# An antibody Fv against a DUF302 domain-containing protein

The starting design is an antibody Fv that sits on a mostly helical face of its target, a DUF302 domain-containing protein.

Target: MNLRTRHLQVFGVIDHAAAARTAGLTMLFETVIVFGNPAVGTALMLADPRIGYDLPMRMLVRALPTGGSEIVYRDPMTLASEYDLADVVPVLEKLSSLLLDIADGIR

Starting Fv: VH: EVQLVESGGGLIQPGGSLRLSCAASGLTLSSSDMSWVRQAPGKGLEWVSVLYYSGNTFYAGSVKGRFTISRDNSKNTLYLQMNSLRAEDTAVYYCARDRSFSGFGVWGQGTTVTVSS VL: DIQMTQSPSSLSASVGDRVTITCRASQSTIFGVNWYQQKPGKAPKLLIYATDNLDSGVPSRFSGSGSGTDFTLTISSLQPEDFATYYCQQEGTSSPYTFGPGTKVDIK

Here is the predicted structure of the unmutated complex.
């Protein structure tokens, strides 16, 4: 699904269940994918450099106790209340739509 | 298969109003971004408006204040309300599925609006 | 806002020719450009998105390149079905979209 857009780079994968095992603990599958698009990130940071704290975007994929999985991510539109992004609202809308499309493709 | 079918075009006098419809199938408008694009006779493409799935809208300067994009999720139909029509609004109007950073991949066949006295 | 120009406005070429169409933005385009093909009486068809990504089902003879303000659509070996008008389109940050004026390709 991420292959439909060349703009996304995976910067990291955090496997919480594997980390728990190194601590001698057990938990259900729970993995964070850290990814972004330098052009999109740059557009947002040019509008408000402080937003770099909340970039790149992340998605959580986790197993449910009932079976199946869940995908969790922050809607980028919520960042408009935290940063001065009025001039780049279309970029946030496009990013929000992109994340929804990626999440639907994983499911 | 995704399909978009526009309707509601016609002949209208300057100053009149017209509402275009775009019936969607194979996609859910409440989770989709949608745009209107127009093409005057013998001319190029002009982006008119976008409705993001969030409900936020943006308009080209040439139509801002006169045109309103909206949707009815229960009918899975996109609308373009056009008020205070001018001769320069004469065009074929297309609706298109707007995929962020990936262009307009699905287009309707268009509906023709002619504004003439 | 960003203006787009295309060059040439029209051209004639023979089947098998290499065809190059250029698109220029008035300001650097952070997200690149998309390219569309339109045949008379038909809706546009997406060919290339984000500068150089072929849309699904588009023949490999189409390619895109460029950066900043200058972008190119190339048809490596023109086919009879490529007779059409080609439009570039940028995606903006404050104004979402601008199309170029188009390039008409006629086959001799």
């Amino acid at each position: 699904m991420n292959l439909r857009t060349r703009h996304l780079q995976v910067f990291g994968v955090i496997d919480h269940a594997a980390a728990a095992r190194t601590a001698g603990l057990t938990m259900l599958f729970e993995t964070v994918i850290v990814f972004g698009n330098p052009a999109v990130g740059t557009a947002l940071m040019l509008a408000d450099p402080r937003i770099g704290y909340d970039l790149p975007m992340r998605m959580l994929v986790r197993a449910l106790p009932t079976g199946g999985s869940e995908i969790v991510y922050r809607d980028p539109m919520t960042l408009a209340s935290e940063y001065d992004l009025a001039d780049v609202v279309p970029v946030l809308e496009k990013l929000s739509s992109l994340l929804l499309d990626i999440a639907d493709g994983i499911r | 298969e995704v399909q978009l079918v526009e309707s509601g075009g016609g002949l209208i006098q300057p100053g009149g109003s017209l509402r275009l419809s775009c019936a969607a199938s194979g996609l859910t408008l409440s989770s989709s971004d949608m745009s209107w694009v127009r093409q005057a006779p013998g001319k190029g493409l002009e982006w008119v408006s976008v409705l993001y799935y969030s409900g936020n809208t943006f308009y080209a300067g040439s139509v801002k204040g006169r045109f309103t994009i909206s949707r009815d999720n229960s009918k899975n139909t996109l609308y373009l309300q056009m008020n205070s029509l001018r001769a320069e609004d004469t065009a074929v109007y297309y609706c298109a599925r707007d995929r962020s950073f990936s262009g307009f991949g699905v287009w309707g066949q268009g509906t023709t609006v002619t504004v003439s006295s | 806002d960003i203006q787009m120009t295309q060059s040439p406005s029209s051209l004639s070429a023979s089947v098998g020719d290499r065809v190059t169409i250029t698109c220029r933005a008035s300001q650097s385009t952070i997200f690149g450009v998309n390219w569309y093909q339109q045949k008379p009486g038909k809706a546009p068809k997406l060919l290339i998105y984000a500068t150089d990504n072929l849309d699904s089902g588009v023949p490999s003879r189409f390619s895109g390149s460029g950066s900043g303000t200058d972008f190119t659509l190339t048809i490596s070996s023109l086919q009879p079905e490529d007779f059409a008008t080609y439009y570039c389109q940028q995606e903006g940050t404050s104004s979402p979209y601008t199309f170029g004026p188009g390039t008409k390709v006629d086959i001799k």

Numbering is sequential along each chain, without an antibody scheme. The heavy-chain loops follow the target helix from V89 to D101, while the light-chain loops cover A39, V40, A43 and V91. Both chains meet at target K94. Nothing here is measured: the structures are predicted, and each effect comes from a computed assessment of the interface.

## 1. Light-chain I30L+E91D

Light-chain I30 rests against target A39 and A43, and light-chain E91 forms a salt bridge with K94. Carrying I30L+E91D, the Fv matches the starting design in predicted binding, and the pair is not kept. L30 reaches only A43, but D91 preserves the salt bridge, which may explain the tolerance.

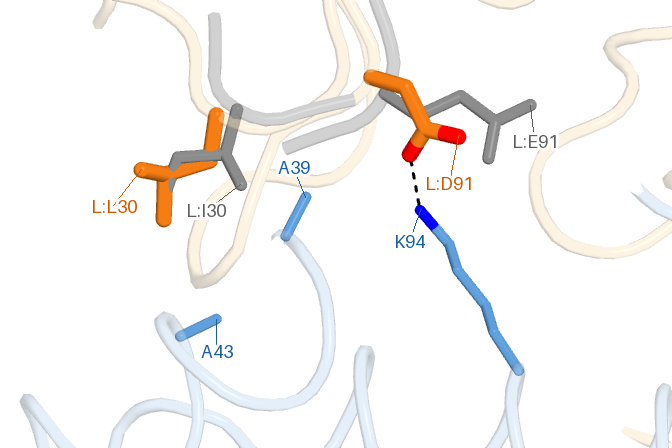
Light-chain I30L+E91D beside target A39, A43 and K94, with old side chains gray, new ones orange and target residues blue. Each close-up shows one of several predicted models, with close polar atoms joined by dashes; the discussion ignores those that don't recur across predictions.

## 2. Heavy-chain R99W + light-chain T93F

Heavy-chain R99 pairs with target D101 but lies near the like-charged R4, and light-chain T93 touches V91. This variant's modelled binding is judged equivalent, so the starting design stays. W99 lies against target D101, I106 and R107, F93 spreads over A43, V88 and V91, and heavy-chain R97 takes over the salt bridge. The extra packing brings no evident benefit.

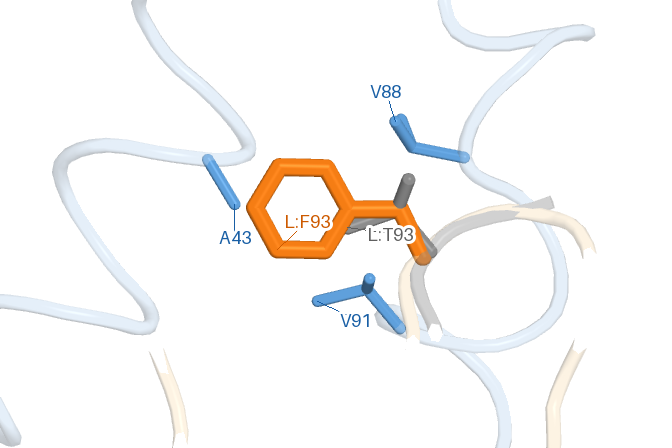
Light-chain T93F with target A43, V88 and V91.

## 3. Heavy-chain S31T

Heavy-chain S31, which grazes target L100, becomes threonine. The predicted grip is essentially unchanged, and the mutation is set aside. T31 now packs against L100, apparently too small a gain to matter alone.

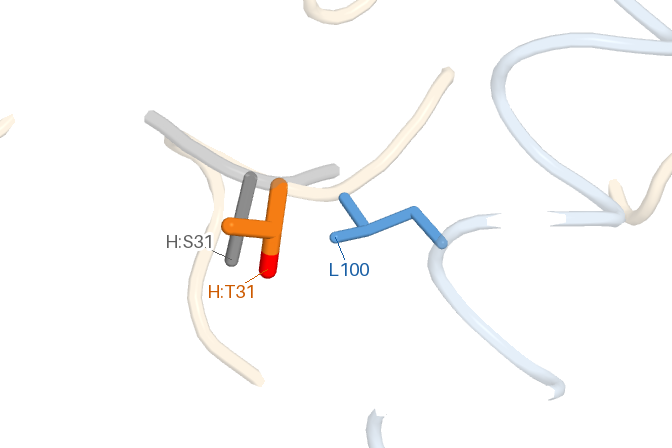
Heavy-chain S31T beside target L100.

## 4. Heavy-chain S54Y + light-chain Y49Q

Heavy-chain S54 hydrogen-bonds to target E93, and light-chain Y49 to the backbone of R4. With both mutated, the Fv is expected to bind about as strongly, and neither change is retained. Y54 hydrogen-bonds to target D75 and touches M77, while Q49 makes no lasting contact. Gains and losses may cancel.

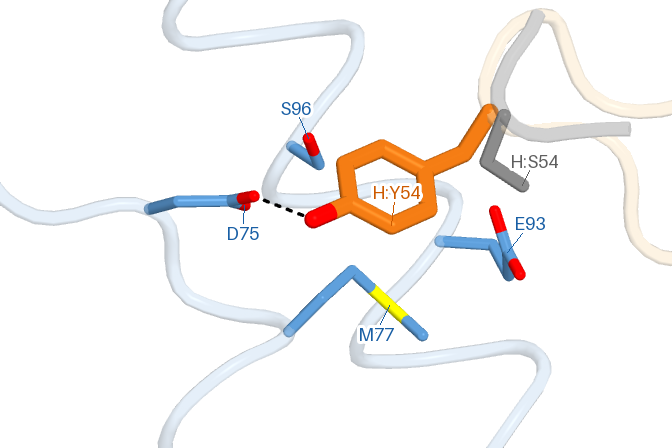
Heavy-chain S54Y with target D75, M77, E93 and S96.

## 5. Heavy-chain S102V

Heavy-chain S102 only brushes target R4 and T5. Computed binding after S102V is on par with the starting design, so serine stays. Valine finds no stable partner, suggesting a peripheral position.

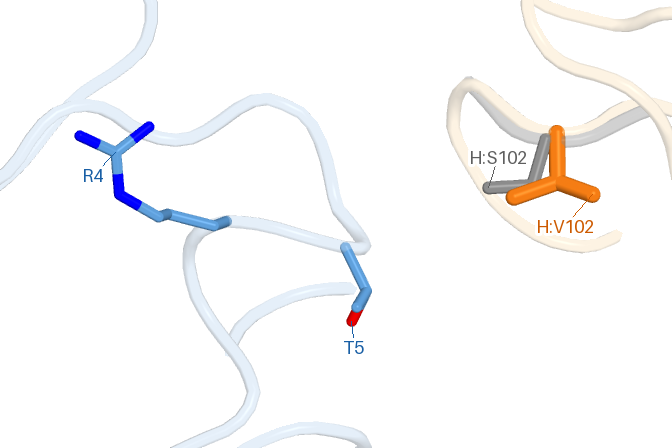
Heavy-chain S102V with target R4 and T5.

## 6. Heavy-chain S54G + light-chain T93F+S94N+P96R

Heavy-chain S54 bonds to target E93. Light-chain T93 and P96 touch V91 and P90 respectively, and S94 skims D87 and P90. The Fv carrying all four mutations is predicted to match the starting design, which remains in place. F93 again covers A43, V88 and V91, N94 grazes P90, and G54 and R96 lose contact. The hydrogen bond from position 54 seems dispensable in this combination.

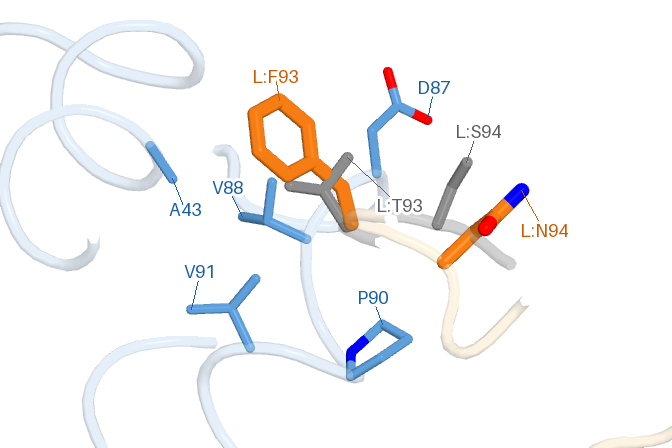
Light-chain T93F+S94N with target A43, D87, V88, P90 and V91.

## 7. Heavy-chain S54T

Heavy-chain S54, hydrogen-bonded to target E93, now becomes threonine. Modelled binding is judged better, making this the best design so far. T54 keeps the bond and also packs against E93. Its added methyl group probably improves the fit without sacrificing the hydroxyl.

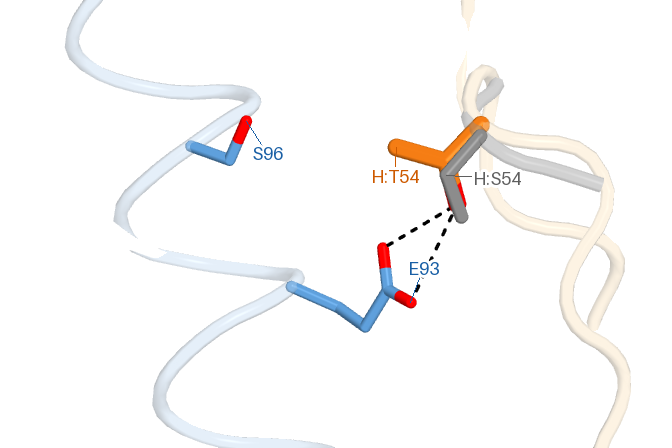
Heavy-chain S54T beside target E93 and S96.

## 8. Heavy-chain T54V+F101L

Heavy-chain T54 holds target E93, while F101 sits among V40, K94 and L98. T54V+F101L loosens the predicted grip greatly and is discarded. Without a hydroxyl, V54 hardly meets E93, and the smaller L101 no longer reaches V40. Earlier variants tolerate losing that hydrogen bond, which casts suspicion on F101L, but neither mutation is tested alone.

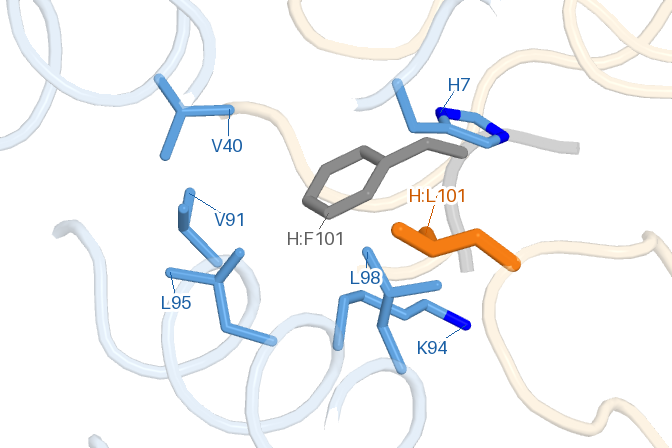
Heavy-chain F101L with target V40, K94, L95 and L98.

## 9. Heavy-chain Y52F + light-chain T29V

Heavy-chain Y52 leans on target E93, whereas light-chain T29 has no regular partner. With these mutations, the Fv is expected to bind about as strongly as the best design so far, and they are not adopted. F52 touches E93 and K94, and V29 stays out of contact. The tyrosine hydroxyl appears unnecessary.

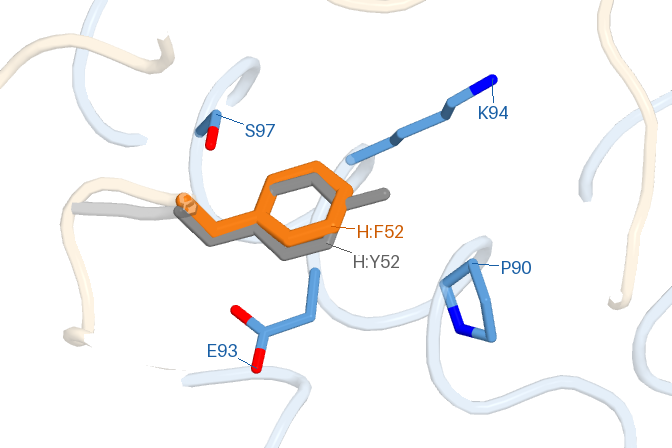
Heavy-chain Y52F with target P90, E93, K94 and S97.

## 10. Heavy-chain R97Y+S100I + light-chain I30G+Y49R

Heavy-chain R97 grazes target D101, and S100 touches K94 and hydrogen-bonds to its backbone. Light-chain I30 covers A39 and A43, and Y49 now lies against H7. Predicted binding after these mutations is worse than that of the best design so far, so all are dropped.

I100 contacts K94 and S97, G30 scarcely reaches A39, and Y97 and R49 have no stable partners. Heavy-chain R99 also loses its salt bridge to D101. Bulkier side chains may disturb CDR-H3, though no single mutation can be blamed.

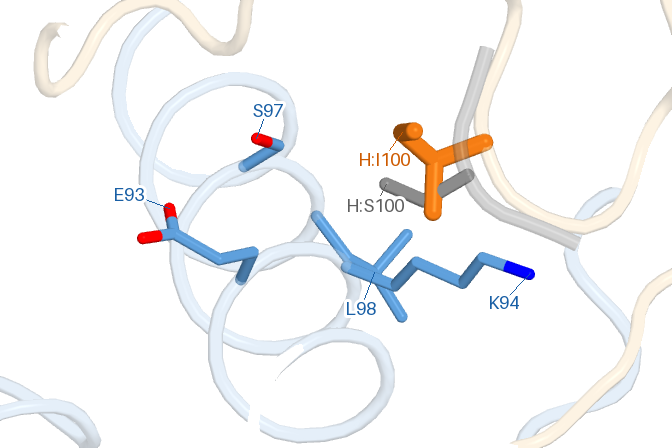
Heavy-chain S100I with target E93, K94, S97 and L98.

## 11. Heavy-chain S31Y+Y52L+F58V+R99Q

These heavy-chain residues line the target helix: S31 near L100, Y52 on E93, F58 on V89 and P90, and R99 paired with D101. The variant falls far below the best design so far in predicted binding and is rejected. It cannot be placed reliably on the target, so there are no new contacts to interpret. Removing two aromatic rings and a salt bridge together is plausibly costly.

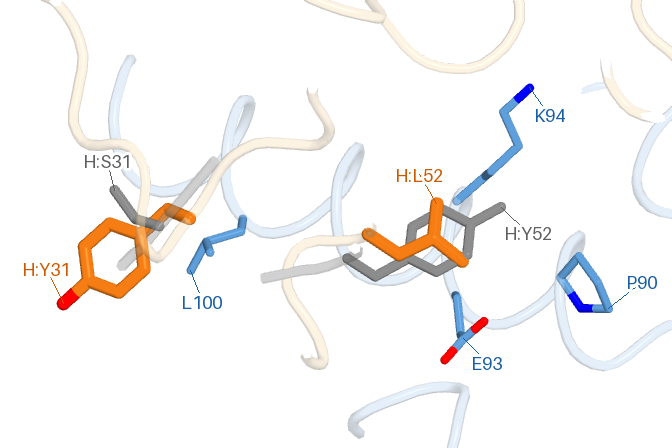
Heavy-chain S31Y+Y52L with target P90, E93, K94 and L100.

## 12. Heavy-chain S31T+Y52F+S100A + light-chain G92P

Heavy-chain S31 brushes target L100, Y52 rests on E93, and S100 bonds to the backbone of K94, a residue that light-chain G92 just reaches. Computed binding is judged better, and all four mutations join S54T in the best design so far.

T31 packs against L100, and F52 against E93 and K94. A100 loses the hydrogen bond but stays on K94, which P92 still only grazes. Since S31T and Y52F appear in earlier neutral variants, the gain may come from alanine's fit, proline stiffening CDR-L3, or the combination.

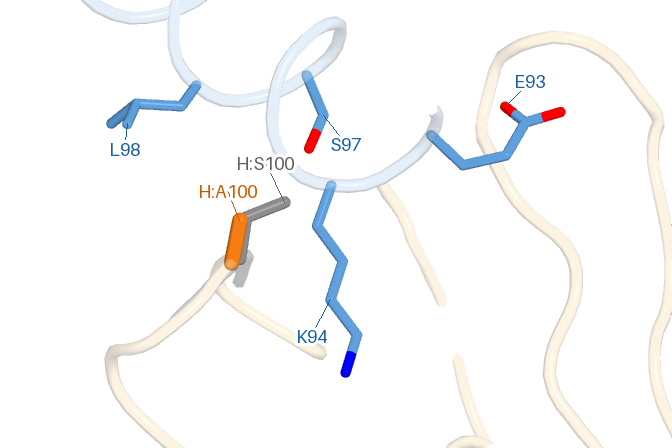
Heavy-chain S100A with target E93, K94, S97 and L98.

## 13. Heavy-chain F52L

Heavy-chain F52, lying across target E93 and K94, becomes leucine. The predicted grip weakens sharply, so phenylalanine stays. As in variant 11, which also has leucine here, no dependable binding arrangement emerges. Tyrosine and phenylalanine both serve, suggesting that the aliphatic stems of E93 and K94 favor a flat aromatic ring.

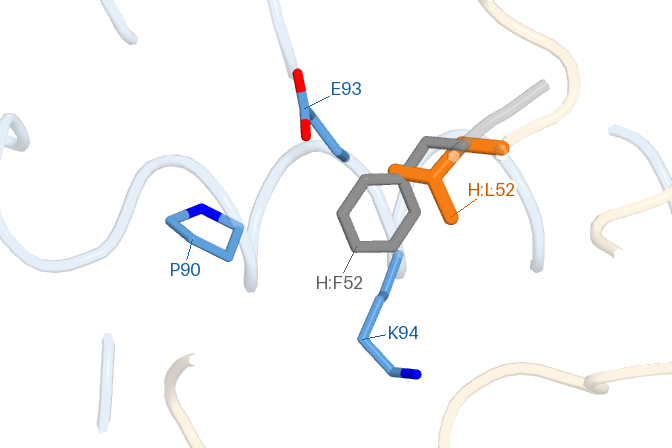
Heavy-chain F52L with target P90, E93 and K94.

## 14. Heavy-chain D98P + light-chain I30S

Heavy-chain D98 makes no lasting target contact, and light-chain I30 touches A39 and A43. With both mutated, the Fv is expected to bind more strongly and becomes the best design so far. P98 remains out of contact and S30 only skims A39, but heavy-chain A100 now reaches target L98. Proline may settle CDR-H3 into a favorable shape, although the contacts explain little and the two effects cannot be separated.

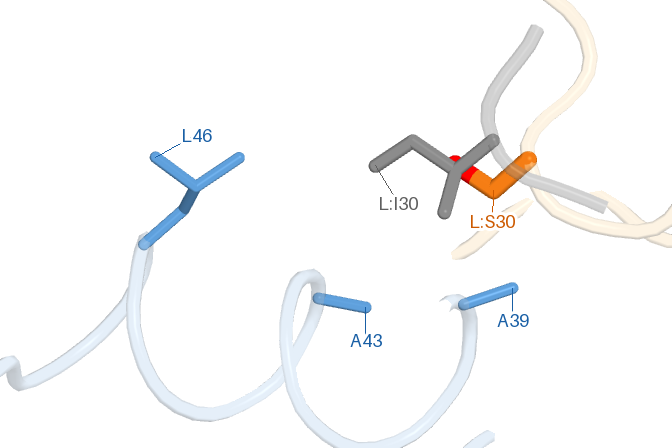
Light-chain I30S with target A39, A43 and L46.

## 15. Heavy-chain S102T + light-chain Y49W

Neither heavy-chain S102 nor light-chain Y49 consistently touches the target in the best design so far. Modelled binding after both mutations is on par with that design, so neither is kept. T102 stays clear, while W49 lies against target R6 and H7. Added contact at this edge seems to count for little.

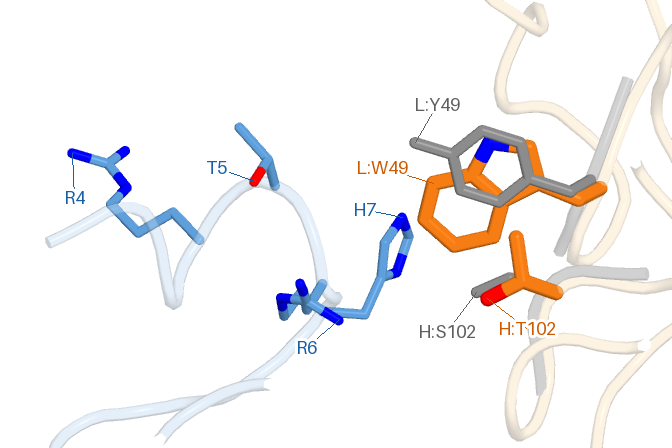
Light-chain Y49W and heavy-chain S102T with target R4, T5, R6 and H7.

## The final design and what the target wants

The overall best is variant 14, carrying heavy-chain S31T+Y52F+S54T+D98P+S100A and light-chain I30S+G92P. Its predicted binding is far better than the starting design's, and its interface is confidently modelled.

Final Fv: VH: EVQLVESGGGLIQPGGSLRLSCAASGLTLSTSDMSWVRQAPGKGLEWVSVLFYTGNTFYAGSVKGRFTISRDNSKNTLYLQMNSLRAEDTAVYYCARPRAFSGFGVWGQGTTVTVSS VL: DIQMTQSPSSLSASVGDRVTITCRASQSTSFGVNWYQQKPGKAPKLLIYATDNLDSGVPSRFSGSGSGTDFTLTISSLQPEDFATYYCQQEPTSSPYTFGPGTKVDIK

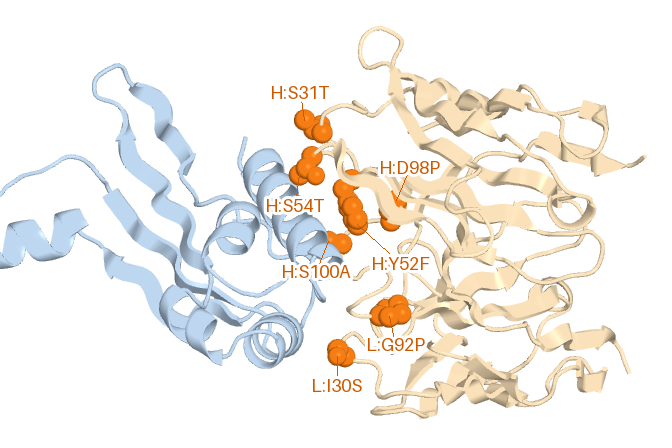
The final complex, with the target pale blue, the Fv pale orange and side chains that differ from the start as orange spheres.

The predictions favor a close fit around target E93 and K94. On the heavy-chain side, that means an aromatic ring at 52, threonine at 54, a small residue at 100 and probably phenylalanine at 101, spanning V40, K94 and L98. An acidic residue at light-chain 91 complements K94. Prolines at heavy-chain 98 and light-chain 92 accompany gains, though neither is tested alone.

Several contacts persist around this core, with their individual worth untested. Heavy-chain D33, Y53 and N56 hydrogen-bond to target S97, S96 and E93 respectively, heavy-chain F58 covers V89 and P90, and heavy-chain R99 pairs with D101. Light-chain F31 covers A39, V40 and V91.

The predictions argue most clearly against leucine at heavy-chain 52 and against heavy-chain T54V+F101L. They show no clear reward for variants with larger aromatics at light-chain 49 or 93, even where those touch more of the target.